The target is a retinol dehydrogenase 8-like protein from Amphiura filiformis, possibly just one domain of it: MTSLVVLITGSSKGIGQEIALHLAKDPQRRFKVYATMRNQSTRQDDLKTKAGSSLDDTLFIRELDVTKQETIDKTVKEIADSEGRIDVLVNNAGVGTADWWETSPTESFYDQMEVNFFGCVRMTKAVVPYMKKQRSGRILQFSSVLGLKAVPELAQYNSTKFALEGFSESVAPPLRKFNVW

The starting design is a 65-residue minibinder: EQLFPAEIAFRLYRIGRDKNGRSFYRRFRITRSFRSYRDLLQFIIELLAWSDDQLERFFREYRRR

Here is the predicted structure of the unmutated complex.
Amino acid sequence: MTSLVVLITGSSKGIGQEIALHLAKDPQRRFKVYATMRNQSTRQDDLKTKAGSSLDDTLFIRELDVTKQETIDKTVKEIADSEGRIDVLVNNAGVGTADWWETSPTESFYDQMEVNFFGCVRMTKAVVPYMKKQRSGRILQFSSVLGLKAVPELAQYNSTKFALEGFSESVAPPLRKFNVW
Amino acid sequence: EQLFPAEIAFRLYRIGRDKNGRSFYRRFRITRSFRSYRDLLQFIIELLAWSDDQLERFFREYRRR
């Protein structure tokens, strides 16, 4: 009876949308999906159409811009108040610009860091307290290595993913010190 | 469809508390090739739905390849 409550960022298109739809249409009804996006009023239509009968049953569309703390706080609180828990965070919101690193403006890098790194950090900080209280939770973060290693046009994007690795290692160190596994 | 086969990387964190009440974060890293978008989506669903024991067993085997 207790579906897993899933919060997905960047759900207006792409893989975030596909995950949201696939989970929401699970024949075993194992998931209740909060598919979130920035600028909901202008971005939600494709997802609403594809959701069909899942809309407002197993899939709920909500406003959430990972660069705007107030939208995060509002939506996370709304979900927690309605459902009593948040079981899964899918940190999917991200932006990447294929720019030649020598000529791209530094401002483009700030924009990518703001979404890809700080956005994920903000989301993690917002949901982890609920997961600690629940004694359970999962956070899925995408990091694409497809073609990233040898493509200088993605230097900014790749840098944001390495920053996430540093954060990840700091908050989740290995537990080998006492044979705890 | 035209993006596959593709190598995709995931980070999955499991949050919980140990027997002493201390919070823990377990980080799982997967880099894996998928032949289709459907296979990728199915794997993601499994990652999200597995029990903690199933997840831990999967990553134990994954690290051994």
């Amino acid at each position: 009876m207790t579906s897993l409550v899933v919060l997905i960022t960047g759900s207006s298109k792409g893989i975030g949308q596909e995950i949201a739809l696939h989970l929401a249409k699970d024949p075993q009804r194992r998931f209740k999906v909060y598919a979130t996006m920035r600028n909901q009023s202008t971005r939600q239509d494709d997802l609403k159409t594809k959701a069909g009968s899942s809309l407002d049953d197993t899939l709920f569309i909500r406003e959430l811009d990972v660069t705007k703390q107030e939208t995060i706080d509002k939506t996370v609180k709304e979900i927690a108040d309605s459902e009593g828990r948040i079981d899964v965070l899918v940190n999917n919101a991200g932006v990447g610009t294929a720019d030649w690193w020598e000529t791209s403006p530094t401002e483009s890098f700030y924009d990518q860091m703001e979404v890809n790194f700080f956005g994920c950090v903000r989301m993690t900080k917002a949901v982890v307290p609920y997961m600690k209280k629940q004694r359970s939770g999962r956070i899925l973060q995408f990091s694409s290595v497809l073609g990233l290693k040898a493509v200088p046009e993605l230097a900014q994007y790749n840098s944001t993913k390495f920053a996430l690795e540093g954060f990840s290692e700091s908050v989740a160190p290995p537990l080998r010190k006492f044979n705890v596994w | 469809e035209q993006l596959f086969p593709a190598e995709i990387a995931f980070r999955l964190y499991r949050i919980g508390r140990d027997k002493n009440g201390r919070s823990f974060y377990r980080r799982f890293r997967i880099t894996r090739s998928f032949r289709s978008y459907r296979d990728l989506l199915q794997f993601i669903i499994e990652l999200l739905a597995w029990s903690d024991d199933q997840l831990e067993r999967f990553f134990r085997e994954y690290r051994r390849r």

The site centers on a target strand running from Gly137 to Val145. The binder's first strand pairs with it, its second strand reaches the target helix bearing Glu165 and Ser168, and its first helix lies against the target's Ile15, Ile19 and Leu23. All structures and outcomes here come from computation, with nothing measured by experiment.

## Candidate 1

What does Ala6Leu + Ala9Val + Arg27Gln do to the strength of the complex?

Result: Nothing notable is predicted. Leu6 reaches target Leu146, and Val9 adds backbone pairing with target Ser144. Gln27 trades a salt bridge to target Glu165 for hydrogen bonds to the target backbone. Gains and losses may cancel, and the starting design remains the current lead.

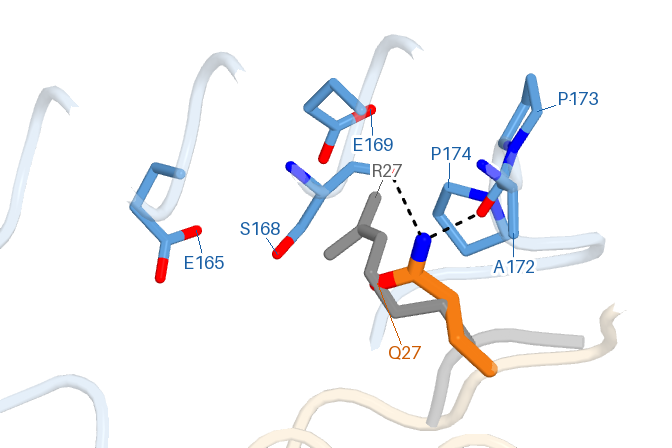
Arg27Gln near target Glu165, Ser168 and Ala172, with the old side chain gray, the new one orange and target residues blue. These views use one predicted model apiece and draw its polar contacts as dashes; the text counts only contacts that most of the models share.

## Candidate 2

What does Arg11Ala + Ile15Arg + Ile44Tyr do to the interaction?

Result: It loosens greatly in the prediction, and no reliable pose emerges. Ala11 cannot keep the salt bridge to target Glu165, Arg15 brings charge to a greasy patch, and Tyr44 may crowd target Ile19 and Phe142. Any could be responsible.

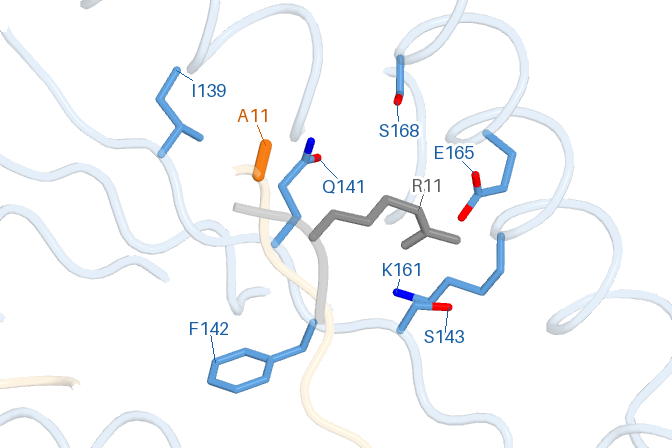
Arg11Ala, overlaid on the earlier pose, near target Gln141 and Glu165.

## Candidate 3

Does Arg26Leu + Ser51Gln impair binding?

Result: Yes, predicted binding falls. Leu26 gains contact with target Arg176 and Phe178, while binder position 51 only grazes target Arg138 before and after. These contacts do not explain the loss.

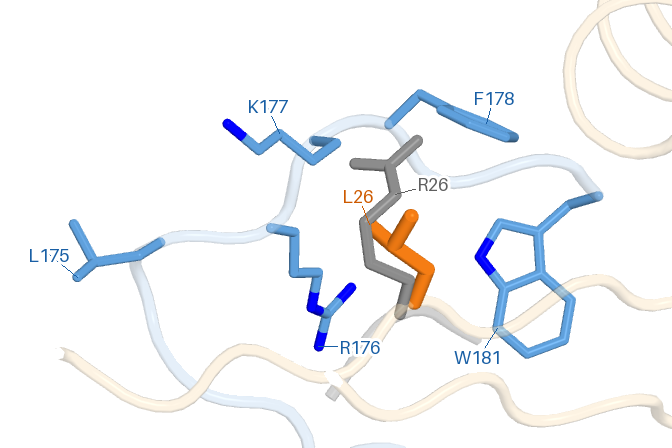
Arg26Leu near target Leu175, Arg176 and Phe178.

## Candidate 4

How does Phe10Leu + Ile15Phe + Arg27Gln change the complex's strength?

Result: The complex is predicted to strengthen, and this becomes the current lead. Phe15 keeps isoleucine's contacts and adds target Val128, Lys132, Ser136 and Trp181. Leu10 retains target Phe142 but loses Leu140, and Gln27 again swaps its salt bridge for a backbone hydrogen bond. The ring's broader coverage is a plausible cause, though no edit is isolated.

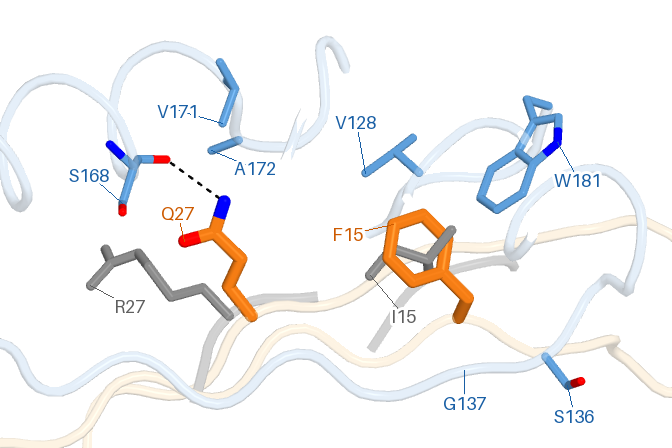
Ile15Phe and Arg27Gln near target Val128, Trp181 and Ser168.

## Candidate 5

What happens to the interaction with Leu10Phe + Arg11Tyr + Ile44Gly?

Result: It is predicted to loosen sharply. Tyr11 offers target Glu165 a hydrogen bond in place of a salt bridge. Gly44 abandons target Ile19 and Phe142 and may destabilize its own helix. Phe10 keeps the Phe142 contact, making it the least likely culprit.

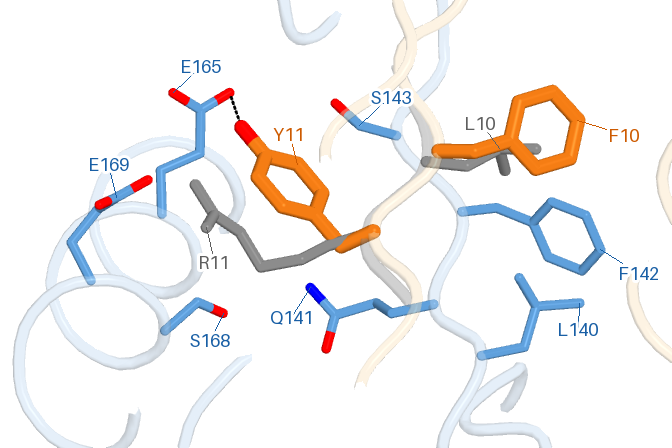
Arg11Tyr and Leu10Phe near target Glu165 and Phe142.

## Candidate 6

Does Gly21Tyr + Arg26Ile hurt binding?

Result: Yes, computed binding weakens. Ile26 meets target Arg176 and Phe178, but Tyr21 loses glycine's backbone hydrogen bond to target Arg135. The pose shifts, and binder Glu7 unpairs from target Leu146.

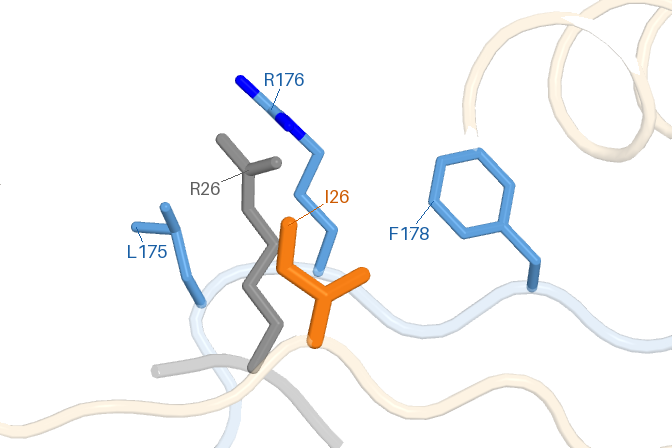
Arg26Ile near target Arg176 and Phe178.

## Candidate 7

What does Ile8Thr + Ile44Met + Ala49Ser do to the strength of the complex?

Result: Little changes in the prediction, so the current lead stays. Thr8 lets go of target Val145, and Ser49 remains peripheral. Met44 keeps isoleucine's hydrophobic partners and adds target Ile15, suggesting that a flexible nonpolar chain also fits here.

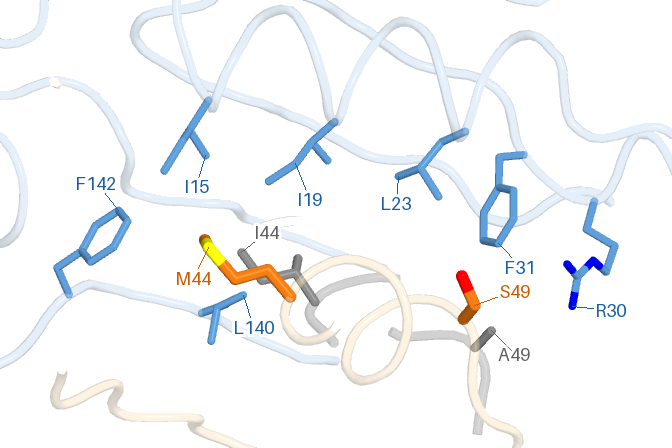
Ile44Met and Ala49Ser near target Ile19, Phe142 and Phe31.

## Candidate 8

How does the interaction respond to Arg22Leu + Leu41Phe + Leu47Ile?

Result: It loosens in the model. Phe41 adds target Ile15 and His22, and Ile47 keeps its backbone bond to target Arg138. However, Leu22 loses target Val180, and strand pairing with target Ser144 and Leu146 disappears, perhaps outweighing the gains.

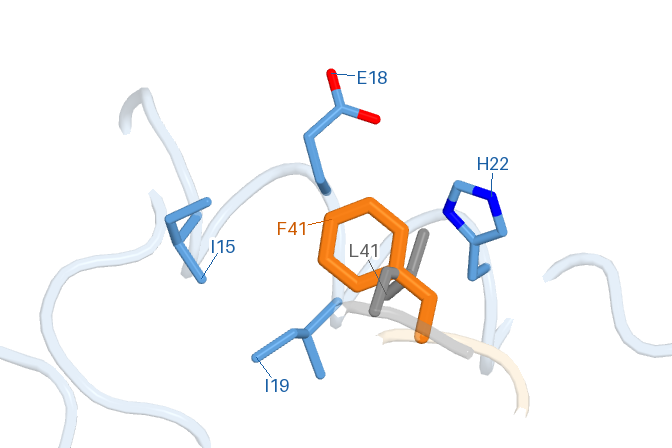
Leu41Phe near target Ile15, Glu18, Ile19 and His22.

## Candidate 9

Does Ala9Val + Arg14Phe impair binding?

Result: No, predicted binding improves, making this the current lead. Val9 keeps its backbone bonds and nestles against target Ser143 and Leu146, and its branched shape suits a strand. Phe14 makes little contact, though it removes a positive charge near target Arg138. Either could help, and Ala9Val brought no net gain alongside other edits in candidate 1.

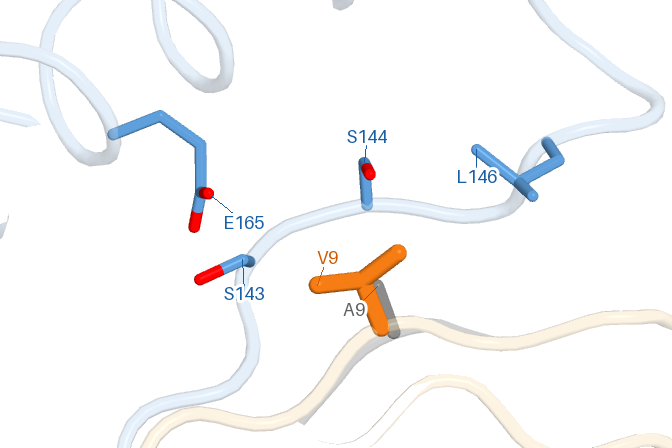
Ala9Val near target Ser143, Ser144 and Leu146.

## Candidate 10

What does Arg11Thr + Ser23Phe + Tyr62Glu do to the complex?

Result: It is predicted to weaken greatly. Thr11 hydrogen-bonds to target Ser143 but forfeits arginine's salt bridges to Glu165 and Glu169. Phe23 replaces a hydrogen bond to target Arg135 with packing. Binder position 62 has no steady target contact either way.

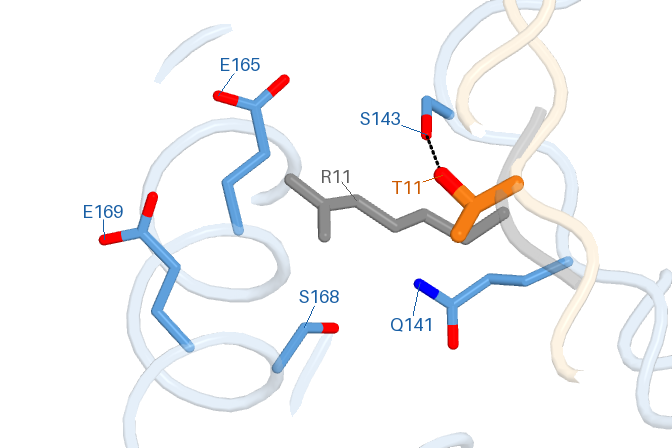
Arg11Thr near target Ser143, Glu165 and Glu169.

## Candidate 11

What does Arg11Thr + Gln42Asp do to the interaction?

Result: The modelled interaction loosens markedly. Asp42 gains a hydrogen bond to target His22, but both salt bridges from binder position 11 vanish again. Two large losses sharing Arg11Thr suggest that this acidic patch needs a long, positive side chain.

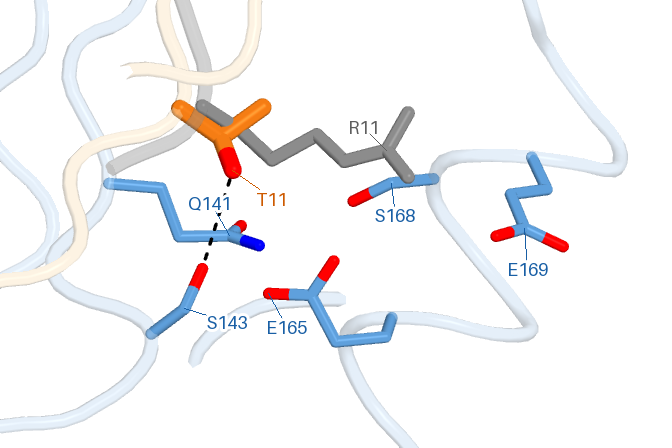
Arg11Thr near target Gln141, Glu165 and Glu169.

## Candidate 12

Is binding impaired by Glu7Leu + Tyr13Ile?

Result: Yes, the prediction is for weaker binding. Leu7 loses backbone pairing with target Leu146. Ile13 keeps its backbone bond but gives up tyrosine's packing with target Thr124, Ile139 and Val171 and its hydrogen bond to Ser168, probably for want of reach and a hydroxyl.

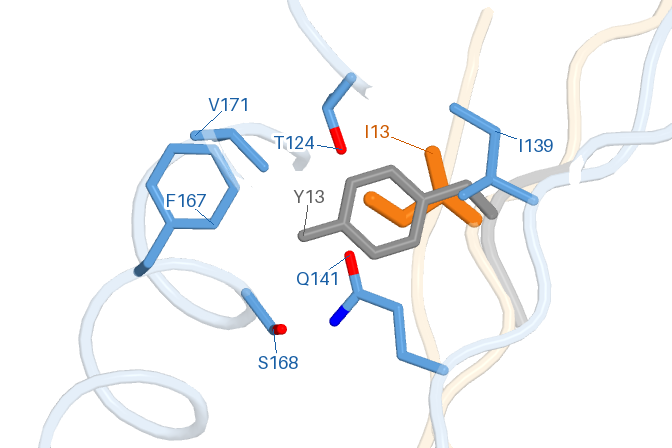
Tyr13Ile near target Thr124, Ser168 and Val171.

## Candidate 13

How does Tyr13Glu + Arg22Glu + Gln27Arg affect the complex's strength?

Result: Computed strength drops. Glu13 sheds the same contacts as Ile13 and puts charge in a largely nonpolar spot. Glu22 makes no steady contact, and Arg27 does not recover its original salt bridge. The missing tyrosine is again a likely contributor.

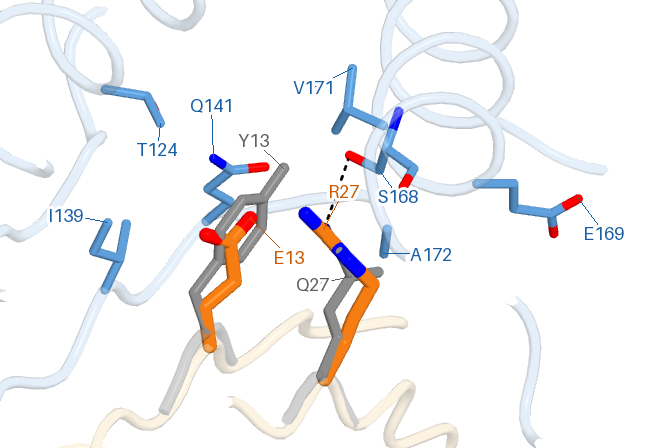
Tyr13Glu and Gln27Arg near target Ile139, Ser168 and Ala172.

## Candidate 14

What happens to the interaction with Glu7Leu + Ser23Phe?

Result: It is expected to loosen. Leu7 again unpairs from target Leu146. Phe23 rests against target Arg135, which loses its hydrogen bonds to binder positions 21 and 23.

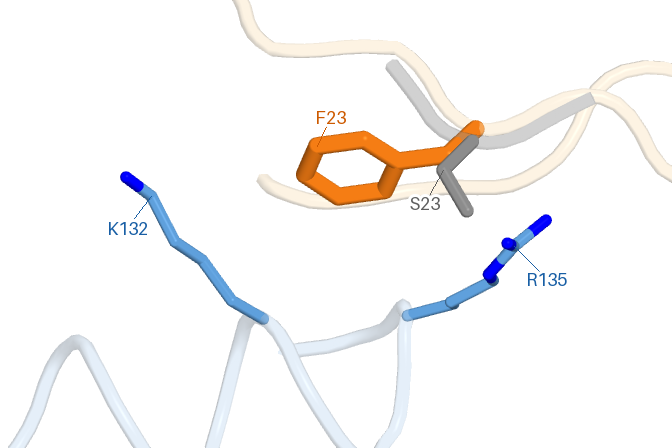
Ser23Phe near target Lys132 and Arg135.

## Candidate 15

Does Arg26Leu + Arg63Ala impair binding?

Result: Yes, predicted binding falls steeply. Leu26 gains target Leu175, and binder position 63 has no steady contact before or after. Binder Glu7 and Val9 both lose target Leu146, but the contacts do not explain so large a drop.

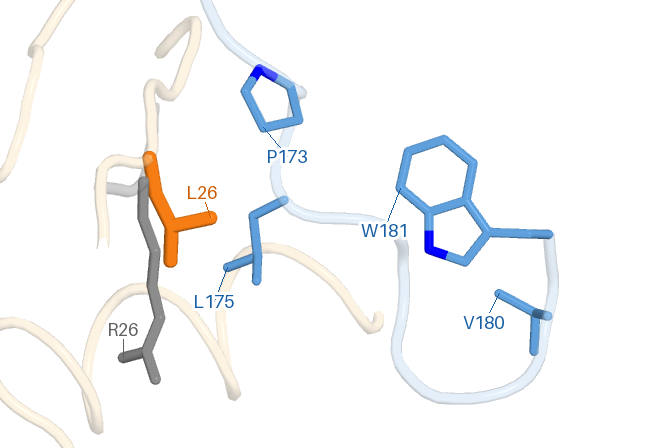
Arg26Leu near target Pro173 and Leu175.

## Candidate 16

What does Ser23Phe + Leu40Phe do to the strength of the complex?

Result: The model predicts weakening. Phe23 adds target Lys132, and Phe40 adds target Phe142. Yet the two hydrogen bonds to target Arg135 go again, as does one from binder Tyr37 to target Ile15. The extra bulk apparently fails to compensate.

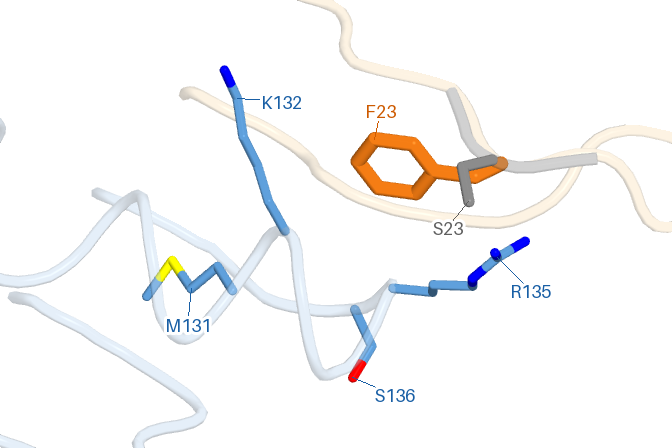
Ser23Phe near target Lys132 and Arg135.

## What this target wants

The best design is candidate 9, which carries Ala9Val + Phe10Leu + Arg14Phe + Ile15Phe + Arg27Gln and is predicted to bind far better than the start, with a confidently modelled interface: EQLFPAEIVLRLYFFGRDKNGRSFYRQFRITRSFRSYRDLLQFIIELLAWSDDQLERFFREYRRR

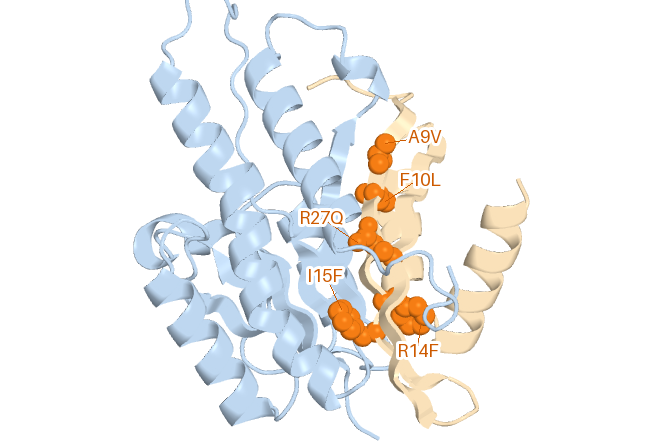
The final complex, with the target pale blue, the binder pale orange and side chains that differ from the start as orange spheres.

The predictions favor a binder strand, positions 7 to 15, paired along the target's Gly137 to Leu146. On that strand they favor valine at 9, arginine at 11 for the target's glutamates, tyrosine at 13 for packing and a hydrogen bond, and phenylalanine at 15 for the patch around target Val128 and Met131. Binder Gly21 and Ser23 supply hydrogen bonds to target Arg135, and Gln27 one to the Ser168 backbone. The binder's first helix suits medium-sized nonpolar residues, with leucine at 40 and 41 and isoleucine or methionine at 44.

The predictions disfavor replacing binder Arg11 or Tyr13, and every candidate with leucine at 7, phenylalanine at 23, a hydrophobic residue at 26, or glycine or tyrosine at 44 fares worse. Because edits always come in groups, these single-position preferences are inferences. Added hydrophobic contact alone is a poor guide, especially when strand pairing or hydrogen bonds are lost along the way.